# Nanobody substitutions against a tetratricopeptide repeat protein

The target is a tetratricopeptide repeat protein from Pseudomonadota.

Target sequence: MNQNRRHVTHTLLALSLALACSLSLAAPEAQLQAAQAQFQAAAKGDSDAIEKSVETYTALLKAEPGNPVLMAYLGAATTLRATTTMLPWKKMSHVEDGLAWLDKALVLLQPQHDVPAPGQVAASLETRFTAINTFLALPSMFNRGPRGAKLFGELLASPQFAQAPLPFQGAVWMRAAKWAEQDKRPEDARKFYQMVTERKAPQAAQAGAQLKALQS

Starting nanobody, numbered sequentially: ELQLVESGGGLVQAGGSLTVSCAASGFTGYVLADGWSRQAPGKERELVAGIADNGKTEYADTVKGRFTISRDNAKNTLYLQMNSLKPEDTAMYYCARRIMSEDNLFGTDYWGQGTQVTVSG

Predicted complex (target, then binder):
Amino acid sequence: MNQNRRHVTHTLLALSLALACSLSLAAPEAQLQAAQAQFQAAAKGDSDAIEKSVETYTALLKAEPGNPVLMAYLGAATTLRATTTMLPWKKMSHVEDGLAWLDKALVLLQPQHDVPAPGQVAASLETRFTAINTFLALPSMFNRGPRGAKLFGELLASPQFAQAPLPFQGAVWMRAAKWAEQDKRPEDARKFYQMVTERKAPQAAQAGAQLKALQS
Amino acid sequence: ELQLVESGGGLVQAGGSLTVSCAASGFTGYVLADGWSRQAPGKERELVAGIADNGKTEYADTVKGRFTISRDNAKNTLYLQMNSLKPEDTAMYYCARRIMSEDNLFGTDYWGQGTQVTVSG
């Protein structure tokens, strides 16, 4: 039995359901991994990666129209189009379109989205974290900072997060620490970085470096 | 620190051409986009042209077909070629650079001090 997980970039732990005709089962997971890598490049401001991400998540969403995770990534990728245009009306349009997707993804969350496959991140957590990352990154004129902050607090306090895989918890704590620093709350930032190191998340070395930087 | 210095402005007759340039210097992060804006006396600053990190260009309708933005990455210099100039193009021209920011995925815009273009009719 082969299990591919979103958070495993190179894994020997899992093995696979290897049938000659099982290429369709492997293809959806490979497509999701490729889409994630494309989105990471898009988040760094690569205009070609941004457009490819929008195309990719549009296609994935057509295959699964009610999937809030795909909808959230499409929304986030659409907002990123605003970073590479200097035209104010295009910037506004891209943000508004992306926010509409993110808002729809959040509204579509149901109790079944709180239940992950074994070893995976629940769809509700992935959807909320994607929305939080986008909302907190927007300029204040879009008035999403307070919504992002509220969602972040709710995510951090949720039972689903407490049960999430450690690599995801580490990513969330790192983002929360950075947000606390940006919000001029260094004591909270220290607490989040300490969670990463104390729980021995994969980001522990990075968090340790940040803790040292805060003490100086 | 990032500095943007415009040059090449001057007086030109209606129907003429002029190229303004912008030299960028200083350590910067990832450049998301560059652009040109202008401000005529008593008017608000308006964006004229933009160029993304991948070289795709955009123009305001008022200059489309007459103005061309370009960038020379080796010289770290941004250009605006202005053809078929009209008296309405008279303005202070400012270059802008958008740099990726850890605090704002939509970047931070930096502006030069401007170069004057005057089109006499």

All structures and binding effects here are computed; none of these binders has been made or tested.

## The CDR3 loop

Problem: Binder R98 hydrogen-bonds to the target backbone at A82, T83 and T85, rests against M86 and lies near the positive K91. What happens to binding with R98Y?

Solution: Predicted binding falls sharply below that of the starting design, our first reference. No reliable pose emerges, probably because tyrosine cannot reproduce arginine's several backbone hydrogen bonds.

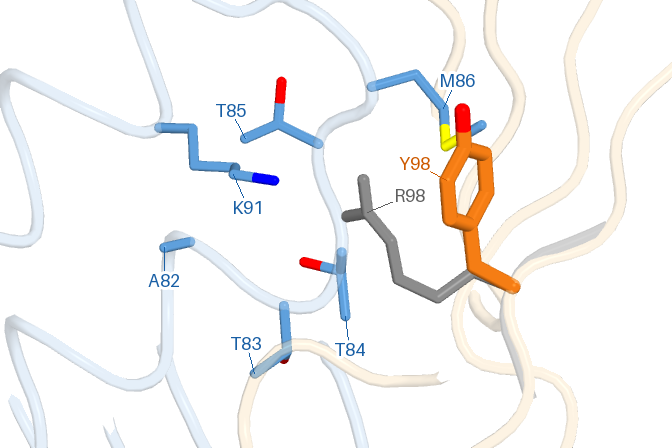
R98Y, with the old side chain gray, the new one orange and target A82, T83, T85, M86 and K91 blue. These views use one predicted model apiece and draw its polar contacts as dashes; the discussion ignores those that don't recur across predictions.

Problem: Binder F106 lies against target T79, A82, T83, A137, L138 and P139. Does the F106Y mutant hold on any differently?

Solution: Yes, it is predicted to hold better and becomes the reference. Tyrosine keeps most of the packing, trades target A82 for L80 and hydrogen-bonds to T79. Its hydroxyl likely explains the gain.

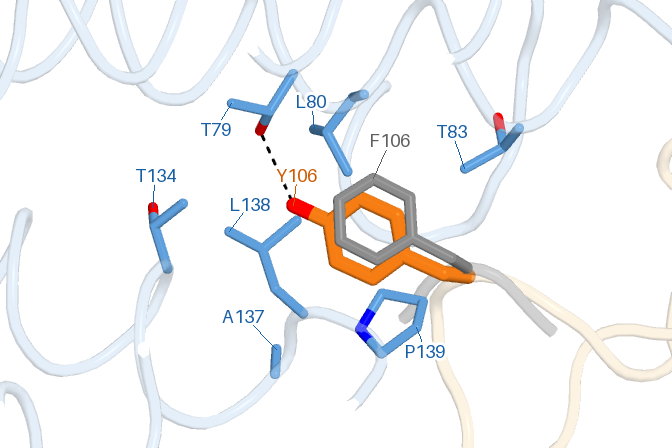
F106Y among target T79, L80, T83, A137, L138 and P139.

Problem: Binder D103 now grazes target K178 and Q182. Which direction does binding move with D103T?

Solution: Downward, in the prediction. Threonine only brushes target Q182, while binder N54 gains packing against target D48. Lost attraction to K178 may matter, but these faint contacts explain little.

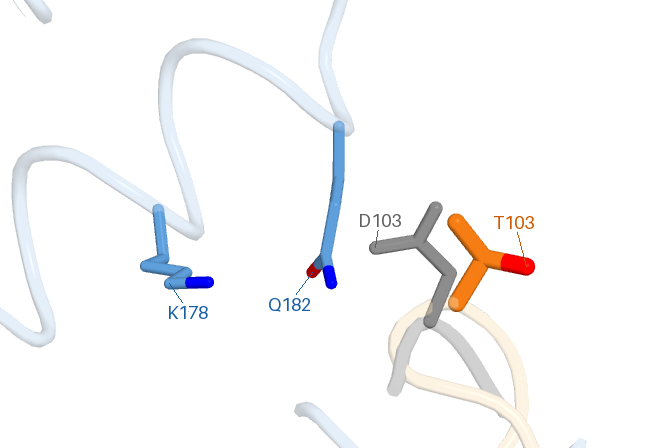
D103T beside target K178 and Q182.

## The CDR2 loop

Problem: Binder N54 leans on target S47 and hydrogen-bonds to D48. Gain, loss or no change from N54L?

Solution: A large predicted loss, with no dependable pose. Leucine is similar in size but its side chain cannot hydrogen-bond, which this polar patch seems to require.

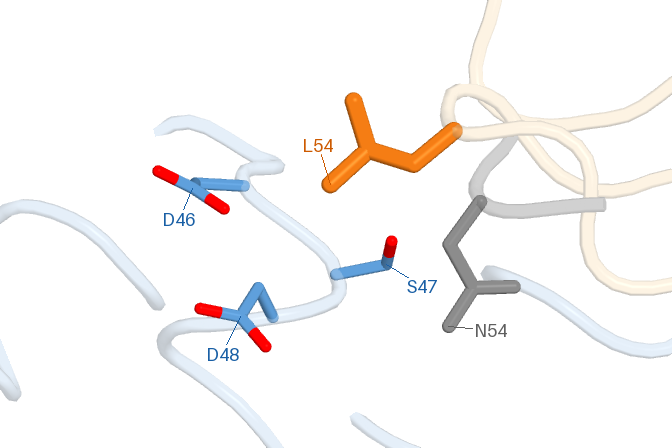
N54L beside target D46, S47 and D48.

Problem: Binder E58 hydrogen-bonds to target T85, packs against T85 and L87, and forms a salt bridge with K90. Does E58Y bind more tightly than the reference?

Solution: No, predicted binding is far weaker, and the mutant cannot be placed reliably. Tyrosine is bulky and neutral, so it presumably forfeits the salt bridge.

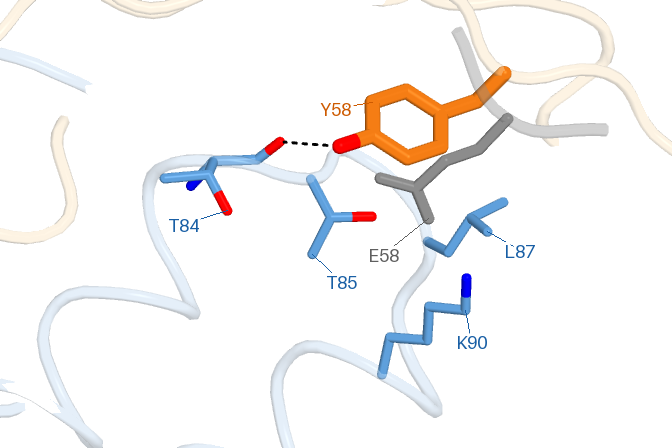
E58Y near target T85, L87 and K90.

Problem: Suppose the same glutamate, facing target T85, L87 and K90, takes the smaller substitution E58I. What happens to binding?

Solution: Computed binding drops steeply, again without a trustworthy pose. Isoleucine offers neither charge nor side-chain hydrogen bonds, suggesting that the trouble goes beyond tyrosine's bulk.

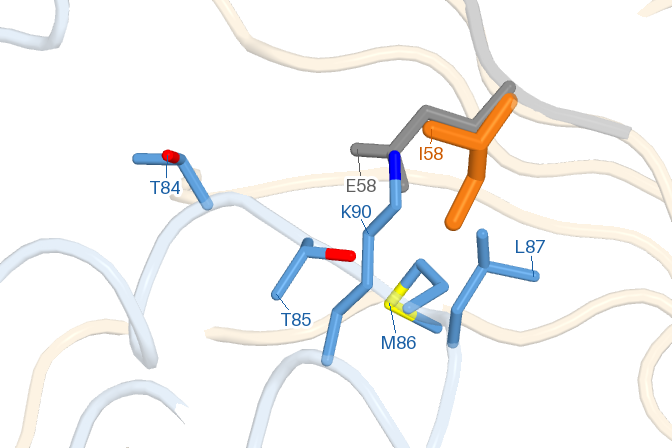
E58I near target T85, M86, L87 and K90.

Problem: Binder G50 just reaches target M86. If we swap in G50L, does the hold change?

Solution: Yes, the binder is predicted to lose much of its hold, and no convincing complex forms. There may be too little room for leucine where glycine has only a hydrogen.

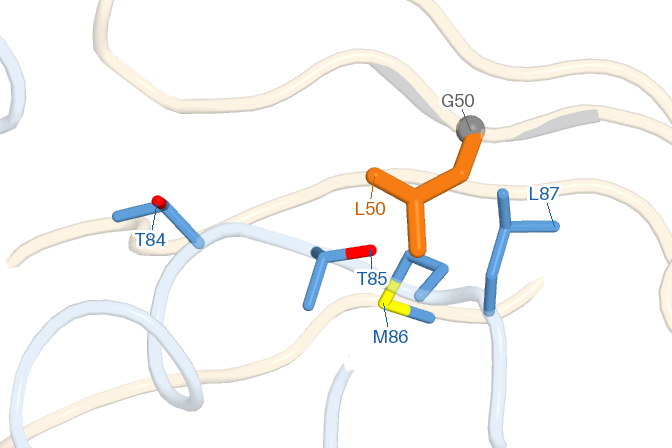
G50L beside target T84, T85, M86 and L87.

Problem: Binder D53 presses against target S47 and hydrogen-bonds to its backbone and side chain, close to the negative D46. Which way does binding move with D53E?

Solution: Predicted binding stays about flat, so the reference stands. Glutamate keeps the hydrogen bonds, loses the packing and likely still repels target D46.

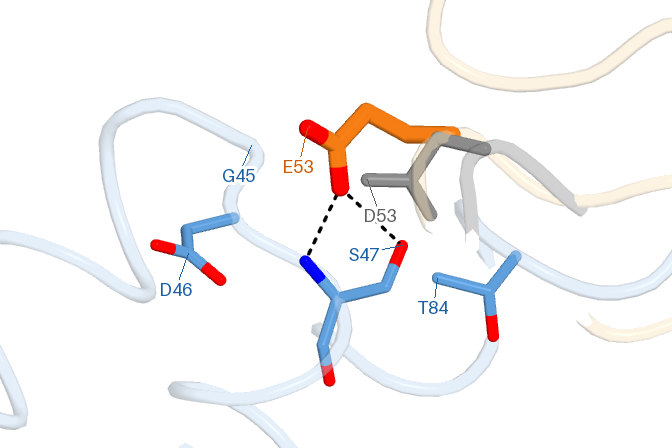
D53E beside target G45, D46 and S47.

## Across CDR3 and CDR2

Problem: In the reference, binder L105 in CDR3 skims target A43 and T83. Gain, loss or no change from L105P?

Solution: A predicted gain, and L105P joins F106Y in the reference. Proline only brushes target T83 and A137, while binder N54 adds a hydrogen bond to target S47 and packing against D48. The local contacts do not explain the gain; proline may stiffen the loop in a useful shape.

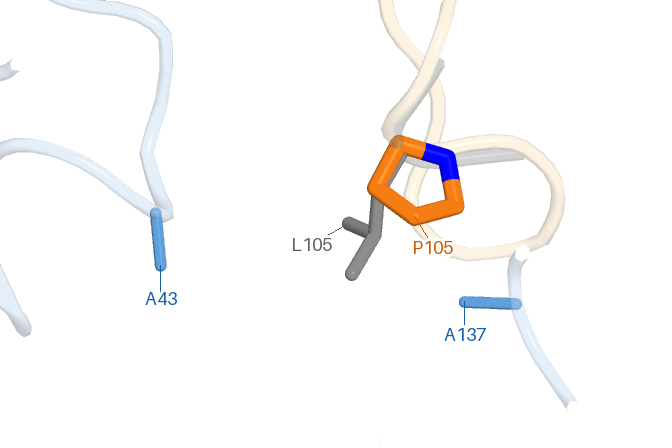
L105P near target A43 and A137.

Problem: Binder E58 retains its contacts with target T85, L87 and K90 and now also hydrogen-bonds to the M86 backbone. Does E58I bind more tightly than this reference?

Solution: No, modelled binding is again far weaker, with no credible pose. The altered CDR3 apparently cannot compensate for losing glutamate's polar contacts.

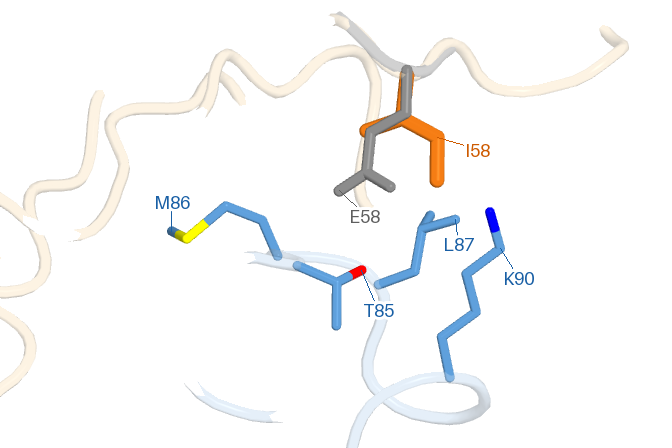
E58I with target T85, M86, L87 and K90.

Problem: Binder D53 still hydrogen-bonds to target S47 beside D46. What happens to binding if we introduce D53N?

Solution: Predicted binding increases greatly, and this mutant becomes the reference. Asparagine hydrogen-bonds to the backbone of target G45 and S47, giving up the S47 side-chain bond, and binder N54 gains packing against S47. Unlike glutamate, asparagine removes the negative charge beside target D46 and supplies a hydrogen-bond donor; both plausibly help.

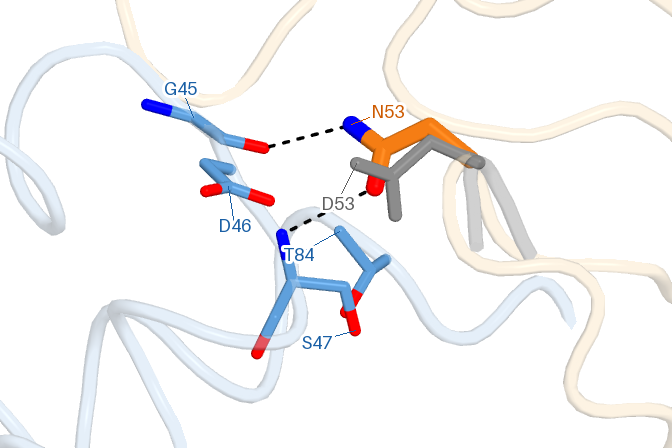
D53N beside target G45, D46 and S47.

Problem: Binder D103 remains in light contact with target K178 and Q182. Does D103T change the hold of this reference?

Solution: Not really; predicted binding is about the same, and aspartate stays. Threonine again grazes only target Q182. Its earlier cost seems to depend on the surrounding design, though the contacts do not show why.

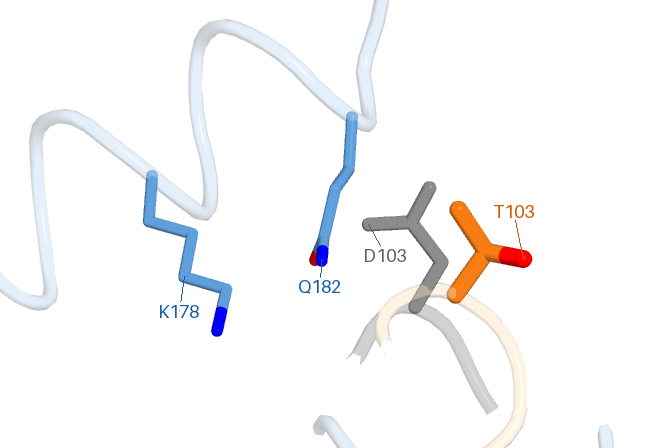
D103T with target K178 and Q182.

## Across CDR1 and CDR2

Problem: Binder Y30 in CDR1 rests on target G45. Which direction does binding move with Y30F?

Solution: Hardly anywhere, by prediction, so the reference keeps tyrosine. Phenylalanine makes the same contact, suggesting that the hydroxyl contributes little here.

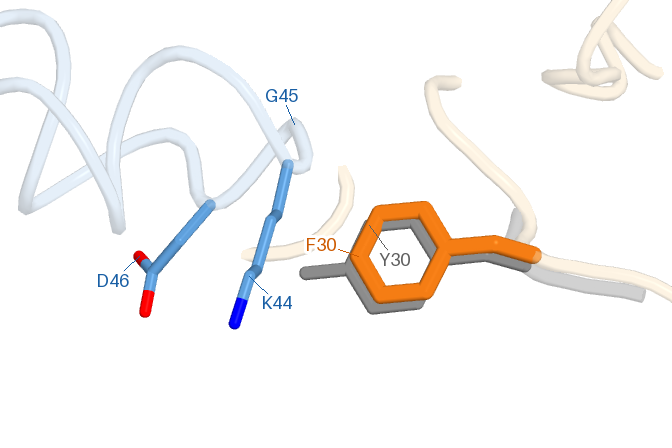
Y30F near target K44, G45 and D46.

Problem: Binder E58 in CDR2 engages target T85, M86, L87 and K90. Gain, loss or no change from E58F?

Solution: A large computed loss, with the binder's placement uncertain. Like tyrosine and isoleucine, phenylalanine offers hydrophobic surface that apparently cannot replace the carboxylate's salt bridge and hydrogen bonds.

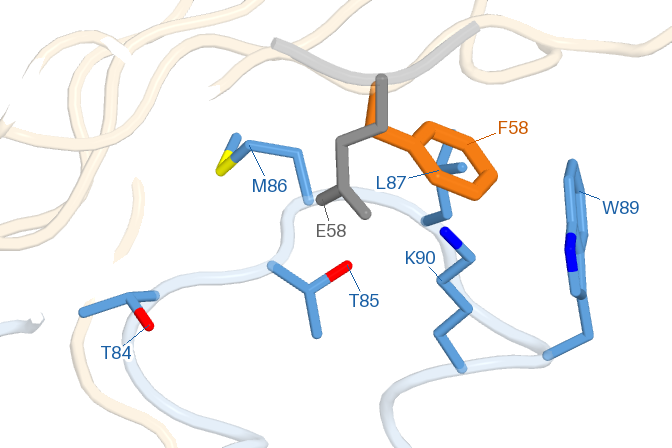
E58F among target T85, M86, L87, W89 and K90.

Problem: Binder L32 in CDR1 nestles against target G45 and T83. Does the L32Y mutant bind more tightly than the reference?

Solution: No, predicted binding is weaker. Tyrosine touches the same residues, so the contacts alone give no reason; its larger, flatter ring may fit less well.

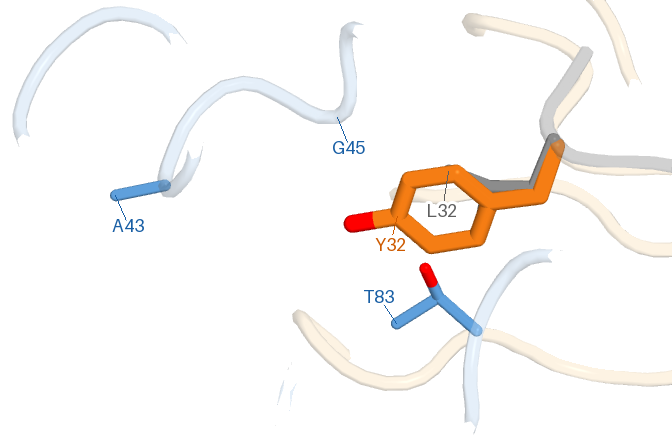
L32Y near target A43, G45 and T83.

Problem: Suppose that leucine, still against target G45 and T83, takes the substitution L32E. What happens to binding?

Solution: Predicted binding decreases sharply, leaving no reliable pose. Glutamate probably pays for shedding water without gaining a charged partner. Together with L32Y, this suggests a preference for a moderately sized nonpolar side chain.

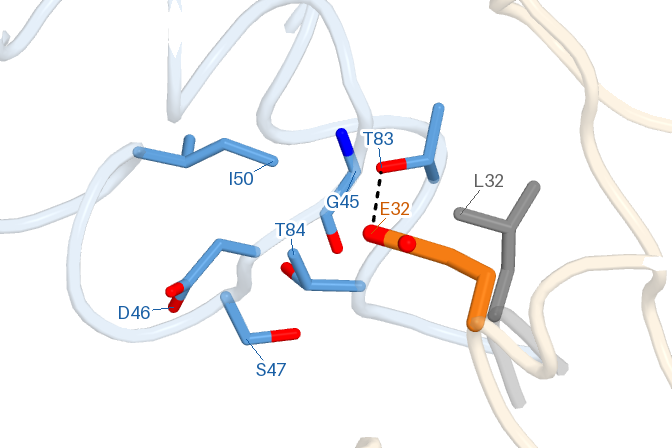
L32E among target G45, D46, S47, T83 and T84.

## The whole interface

The best design in the series carries D53N, L105P and F106Y. It has a confidently modelled interface and is predicted to bind far better than the start.

Final sequence: ELQLVESGGGLVQAGGSLTVSCAASGFTGYVLADGWSRQAPGKERELVAGIANNGKTEYADTVKGRFTISRDNAKNTLYLQMNSLKPEDTAMYYCARRIMSEDNPYGTDYWGQGTQVTVSG

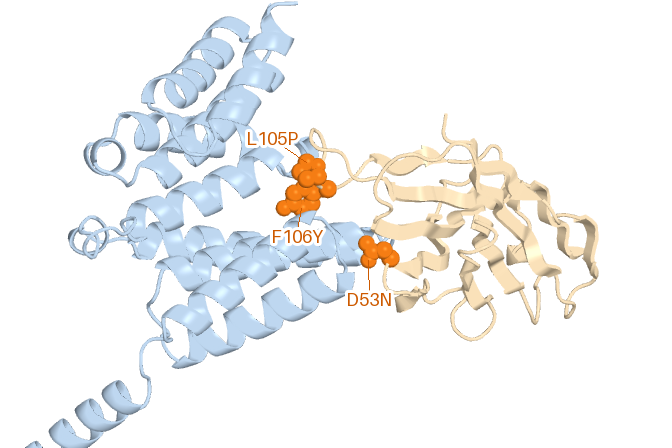
The final complex, with the target pale blue, the binder pale orange and side chains that differ from the start as orange spheres.

The predictions favor three polar anchors on the binder: R98 bonding to the target backbone at A82, T83 and T85; E58 pairing with target K90 and T85; and N54 bonding to target S47 and D48. Every aromatic or aliphatic replacement tried at these positions carries a large predicted cost.

Around these anchors, they favor a neutral amide at binder position 53 beside target D46, tyrosine at 106 to combine packing with a hydrogen bond to target T79, and proline at 105. Position 30 accepts either tyrosine or phenylalanine, while aspartate is the safer choice at 103. The predictions argue against a negative charge at 53, bulk in place of G50, and an aromatic or acidic replacement for L32.